User: A histidine sits on one of the helices that form the binding site of this target, an HPt domain-containing protein from Bacteria candidate phyla.

The target sequence is MNDQALVLDMKDLLRNAGDDRELLDELADTFVEEVPGWIGRLRAAVSSGDTGETFSVAHSLNGAVAFFKAAAVQRAAAELEAMGLAARLDGAPERLDRLEAHLRELVEVLRAAPWRR

The starting nanobody is EVQLVESGGGLVQAGDSLRLSCTASGRTDNIGLTAWFRQAPGKEREFVSVIRLDSGSTDYADSVRGRFSISADSAKNTVYLQMNSLKPEDTAVYYCAVSYWLRIKRTYAPEVYQHWGQGTQVTVSS

How should I read the results?

Advisor: Every structure and outcome here is a model's prediction, untested by experiment. Numbering runs sequentially along each chain, without an antibody scheme. Substituted residues are the binder's, and the partners they touch are the target's. Each candidate is compared with the baseline, the best design so far.

User: What about asparagine in place of Tyr100, lysine in place of Arg106 and leucine in place of Ala109, all in CDR3? Tyr100 hydrogen-bonds to that target histidine, His59, Arg106 forms salt bridges with Glu22 and Glu26, and Ala109 rests on Leu23.

Advisor: This candidate scores far below the baseline. The model cannot place it reliably, so no single substitution can be blamed.

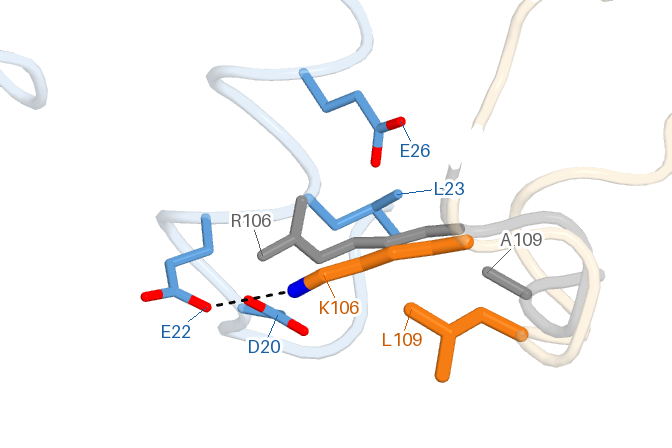
Lysine in place of Arg106 and leucine in place of Ala109 near target Glu22, Leu23 and Glu26, with old side chains gray, new ones orange and target residues blue. The close-ups each come from a single predicted structure, whose polar contacts are dashed; the text counts only contacts that most of the models share.

User: And leucine in place of Ile104, tyrosine in place of Arg106 and valine in place of Gln114? Ile104 lies against Glu26, Leu27 and Thr30, Arg106 pairs with the two glutamates, and Gln114 meets Gly63.

Advisor: The predicted effect is negative. Leu104 keeps the same partners, while Val114 only grazes Gly63. Tyr106 hydrogen-bonds to Glu22 but cannot form salt bridges, a plausible cost on this acidic patch.

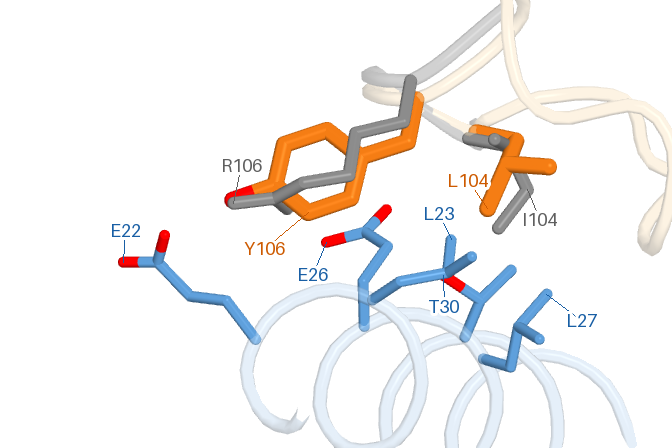
Tyrosine in place of Arg106 and leucine in place of Ile104, by target Glu22, Glu26 and Leu27.

User: Take leucine in place of Trp101, asparagine in place of Leu102 and lysine in place of Arg103. Trp101 covers Leu27, Thr30, Phe31 and Ala64, while the other two brush Glu34.

Advisor: It scores level with the baseline, which stays. Leu101 retains only Thr30, and Lys103 gains a salt bridge to Glu33. Either the changes offset each other or none matters much.

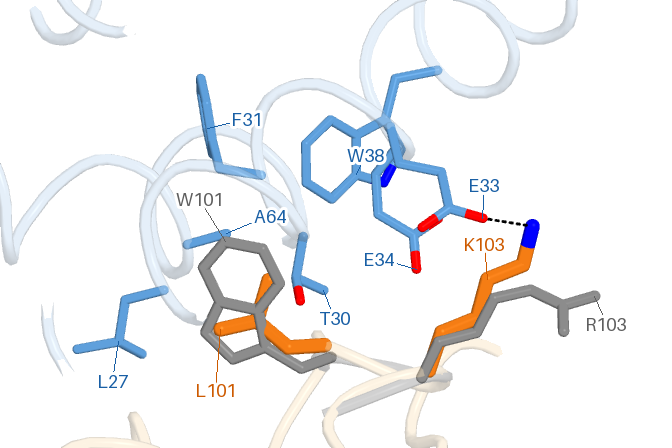
Leucine in place of Trp101 and lysine in place of Arg103, by target Thr30, Phe31 and Glu33.

User: Suppose tyrosine goes in place of Asn30, Lys105 and Arg106 alike. Asn30, in CDR1, hydrogen-bonds to Arg41, Ser56 and Ser60, Lys105 has a backbone hydrogen bond with Glu26, and Arg106 supplies its salt bridges.

Advisor: That is computed to be unfavorable. The nanobody docks differently, with Tyr30 on Leu23 and Leu27, and Tyr105 against Glu34 and Trp38. Giving up polar anchors in both loops may explain the shift.

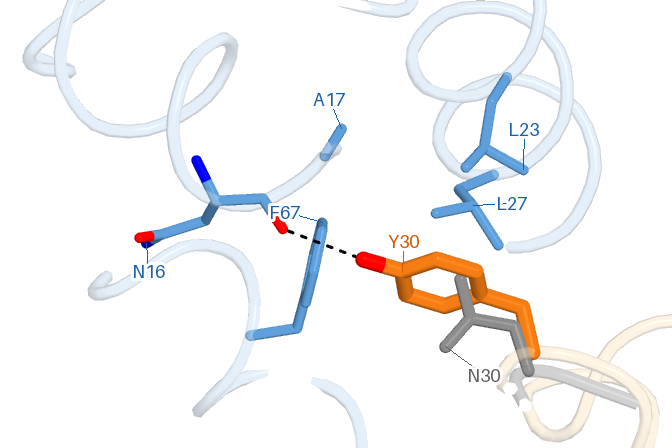
Tyrosine in place of Asn30 near target Asn16, Leu23 and Leu27, with the old binder laid onto the new pose.

User: What does aspartate in place of Glu111 do alone? The glutamate leans on Ala17 and Leu23.

Advisor: It is predicted to destabilize the complex. Aspartate only skims those residues and their neighbors. It keeps the charge but is one carbon shorter, so lost packing is the likely cause.

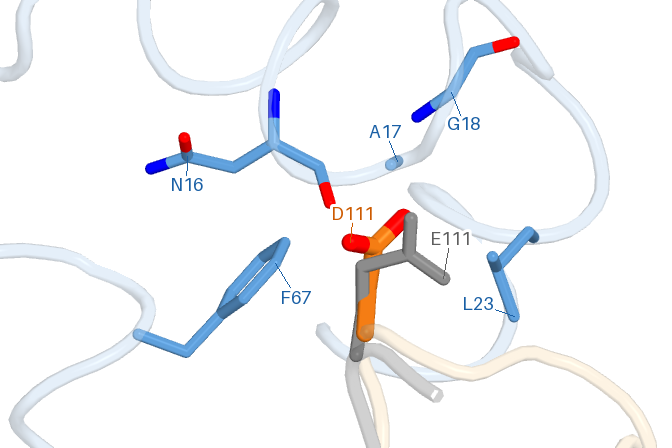
Aspartate in place of Glu111, by target Ala17, Leu23 and Phe67.

User: How about asparagine in place of Glu111, giving up that same glutamate, with lysine in place of Arg103, which lightly touches Glu26 and Glu34?

Advisor: The predicted effect is neutral, and the baseline stands. Asn111 keeps Leu23 and hydrogen-bonds to the backbone of Asn16, while Lys103 pairs with Glu33. These bonds may compensate for the shorter side chain at 111.

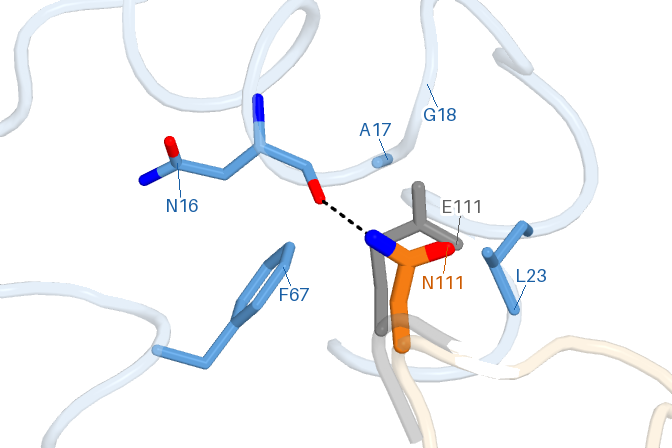
Asparagine in place of Glu111, by target Asn16, Ala17 and Leu23.

User: Consider serine in place of Asp29, lysine in place of Leu102 and asparagine in place of Arg103. Asp29 sits near the target's Glu53, and the other two make glancing contact with Glu34.

Advisor: This candidate scores above the baseline and replaces it, so all three carry forward. Ser29 hydrogen-bonds to Ser56, and Asn103 to Glu34. Those bonds, plus relief of the repulsion with Glu53, probably outweigh putting Lys102 near the positive Arg41.

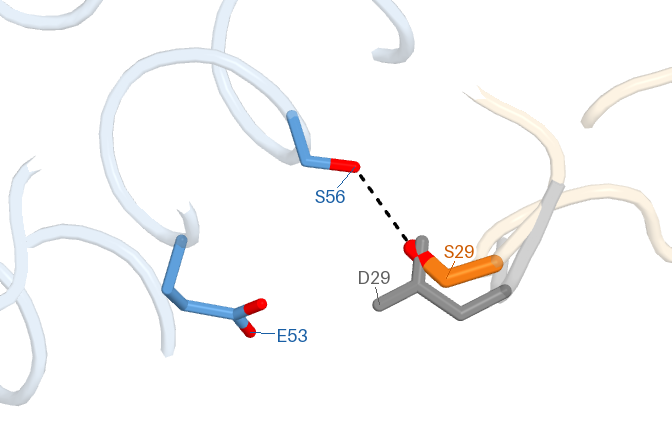
Serine in place of Asp29, by target Glu53 and Ser56.

User: What of leucine in place of Glu111 and proline in place of Gln114? Glu111 still rests on Ala17 and Leu23, and Gln114 now just grazes Gly63 and Ala64.

Advisor: The result is much less likely to bind, by the model. Leu111 keeps both partners, and Pro114 has no lasting contact. So small a change in contacts leaves the drop unexplained, though proline might strain the loop.

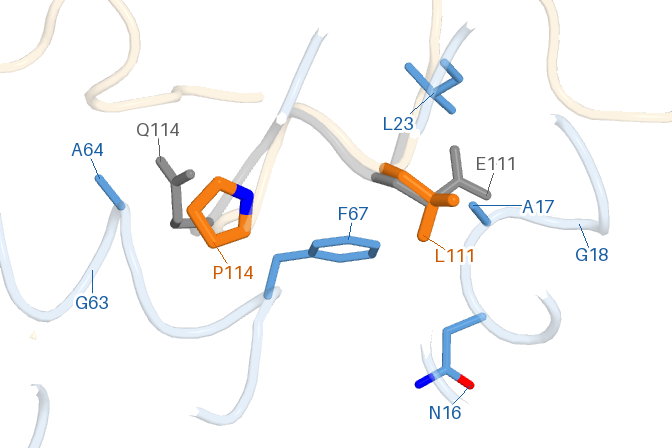
Leucine in place of Glu111 and proline in place of Gln114, by target Ala17, Leu23 and Gly63.

User: And tyrosine in place of Ser29 with serine in place of Trp101? Ser29 bonds to Ser56, and the tryptophan's nonpolar patch now includes Phe68.

Advisor: The predicted effect is strongly negative, and no dependable pose emerges. Serine may be too small and polar for that patch, or tyrosine too bulky at 29.

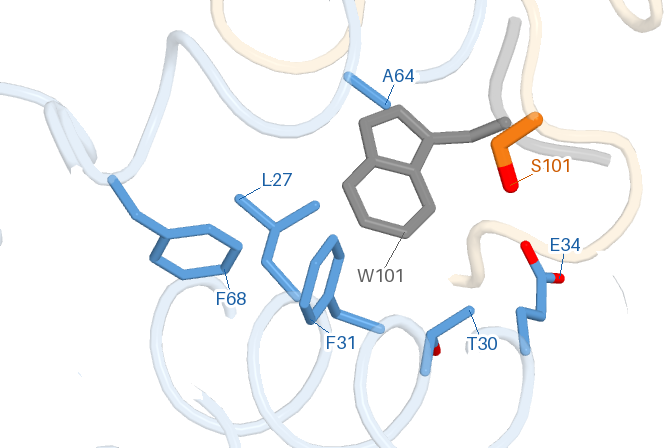
Serine in place of Trp101 near target Leu27, Phe31 and Ala64, with the variant laid onto the earlier design's pose.

User: Take serine in place of Arg52 and leucine in place of Trp101. Arg52, in CDR2, has no persistent target contact, while Trp101 spans that nonpolar patch.

Advisor: The pair scores below the baseline. Leu101 touches only Thr30, and Ser52 stays off the target. Binder residues 102 and 103 gain backbone hydrogen bonds with Glu34, but the Tyr100 bond to His59 and the Asn103 side-chain bond to Glu34 disappear, which may be the cost.

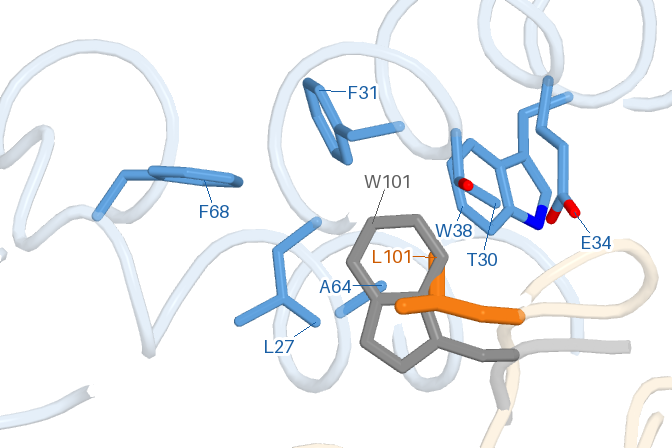
Leucine in place of Trp101, by target Thr30, Phe31 and Glu34.

User: What about threonine in place of Ser29, phenylalanine in place of Ile104 and arginine in place of Tyr108? Ser29 bonds to Ser56, Ile104 sits on Glu26, Leu27 and Thr30, and Tyr108 has no stable partner.

Advisor: They are computed to be highly unfavorable. With no trustworthy pose, crowding by the phenylalanine ring is only one possible cause.

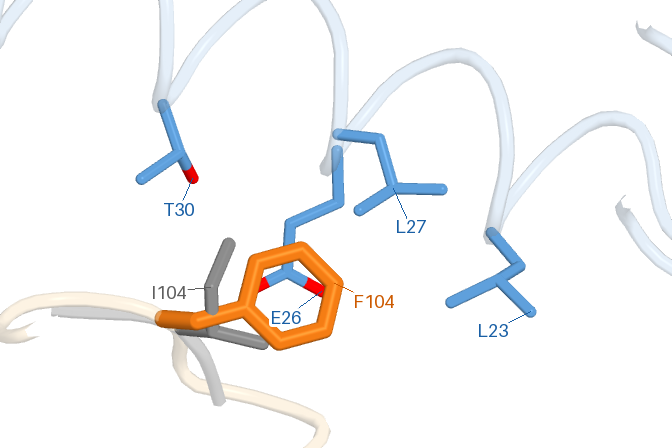
Phenylalanine in place of Ile104, by target Glu26, Leu27 and Thr30.

User: Suppose we put lysine in place of Glu111 and threonine in place of Val112. The glutamate contacts Ala17 and Leu23, and the valine brushes Leu23.

Advisor: That is predicted to destabilize the complex severely. Lys111 keeps its partners and bonds to the backbone of Asn16, Thr112 still brushes Leu23, and Ile104 loses Thr30. These contacts hardly account for so large a fall.

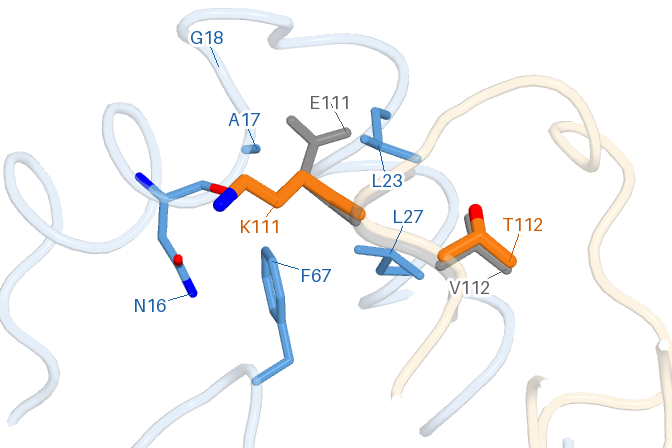
Lysine in place of Glu111 and threonine in place of Val112, by target Asn16, Ala17 and Leu23.

User: How does leucine in place of Trp101 fare alone? It gives up the ring lying across Leu27, Thr30, Phe31, Ala64 and Phe68.

Advisor: It is more likely to bind, by the model, and becomes the baseline. Leu101 touches only Thr30, but Lys102 and Asn103 gain backbone hydrogen bonds with Glu34, so the smaller side chain may let the loop settle. This time the His59 bond survives. Serine in place of Arg52 therefore looks like the earlier liability, perhaps because the arginine supports the binder's loops.

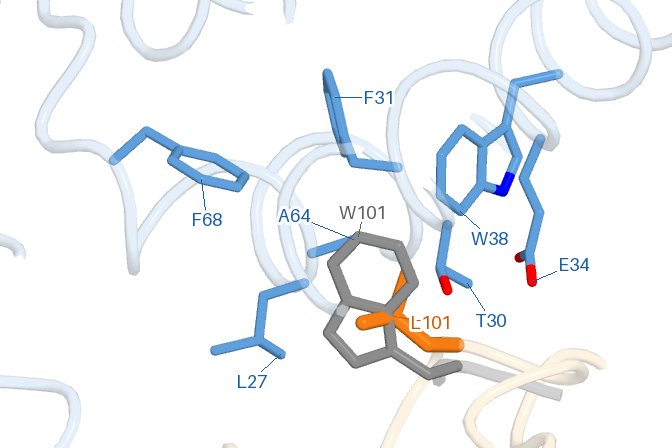
Leucine in place of Trp101, by target Thr30, Glu34 and Trp38.

User: And arginine in place of Lys102 with glycine in place of Asn103? Both have backbone bonds with Glu34, Asn103 adds one through its side chain, and Lys102 lies near Arg41.

Advisor: Here the predicted effect is negative. The backbone bonds persist, as does the like charge near Arg41. Glycine drops the side-chain bond and may make the loop too flexible.

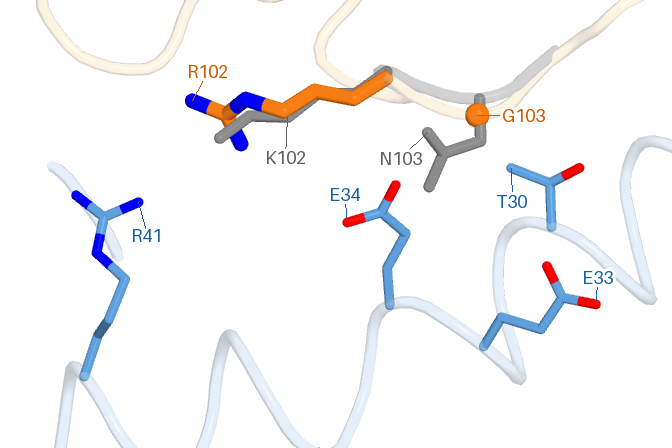
Glycine in place of Asn103 and arginine in place of Lys102, by target Glu34 and Arg41.

User: Consider histidine in place of Asn30 and alanine in place of Asn103. Asn30 hydrogen-bonds to Arg41, Ser56 and Ser60, and Asn103 to Glu34.

Advisor: This is computed to be favorable, and both enter the baseline. His30 bonds to Glu53 and lays its ring against Ser56 and Val57, plausibly driving the gain. Ala103 keeps only the backbone bond with Glu34, so the side-chain bond appears dispensable.

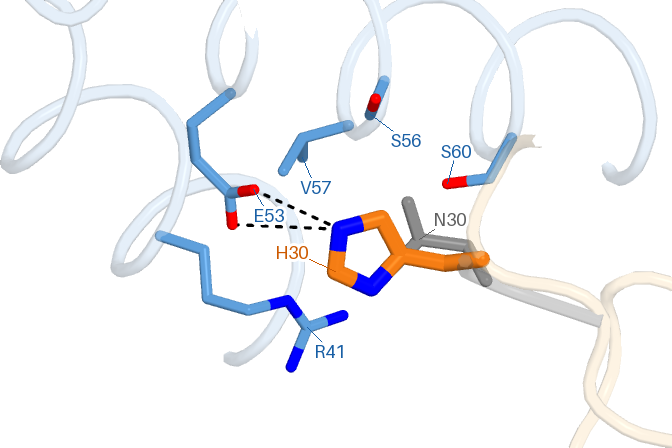
Histidine in place of Asn30, by target Glu53, Ser56 and Val57.

User: What about glycine in place of Ser29 and asparagine in place of Ala103? Ser29 now only grazes Ser56, and Ala103 has its backbone bond with Glu34.

Advisor: They are predicted to stabilize the complex, and both are kept. Asn103 restores the side-chain bond to Glu34. Gly29 skims Ser56, His59 and Ser60, while binder Arg27 gains a backbone bond with His59 and His30 a bond to Arg41. Glycine may let CDR1 fit closer, though the two effects cannot be separated.

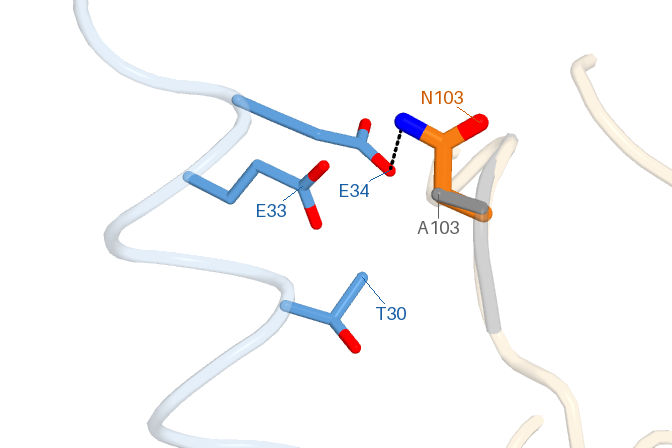
Asparagine in place of Ala103, by target Thr30, Glu33 and Glu34.

User: Which design is best overall?

Advisor: That one, which scores far above the start and has a confidently predicted interface. It carries Gly29, His30, Leu101, Lys102 and Asn103.

Its sequence is EVQLVESGGGLVQAGDSLRLSCTASGRTGHIGLTAWFRQAPGKEREFVSVIRLDSGSTDYADSVRGRFSISADSAKNTVYLQMNSLKPEDTAVYYCAVSYLKNIKRTYAPEVYQHWGQGTQVTVSS

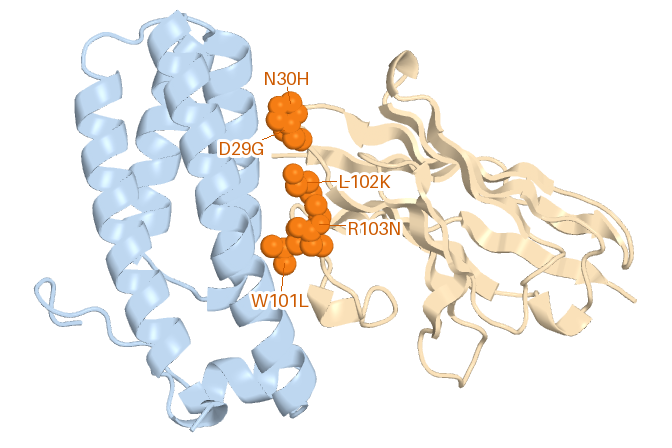
The whole final complex, with the target pale blue, the binder pale orange and side chains that differ from the start as orange spheres.

User: So what does this target want from a binder?

Advisor: In CDR1, the predictions favor a small, uncharged residue at 29 and a polar ring at 30, bridging target Arg41 and Glu53. In CDR3, they favor leucine at 101, finally resting on Thr30, Phe31, Trp38 and Ala64, and asparagine at 103 for Glu34. The best design also retains Tyr100 for His59, aliphatic Ile104 on Leu27, positive Arg106 for Glu22 and Glu26, and the long Glu111 on Ala17 and Leu23.

The predictions disfavor aspartate at 111 and serine at 52. With less certainty, since these came in combinations, they also argue against replacing Arg106, adding bulk at 29 or 104, and putting serine at 101, glycine at 103, leucine or lysine at 111, or proline at 114.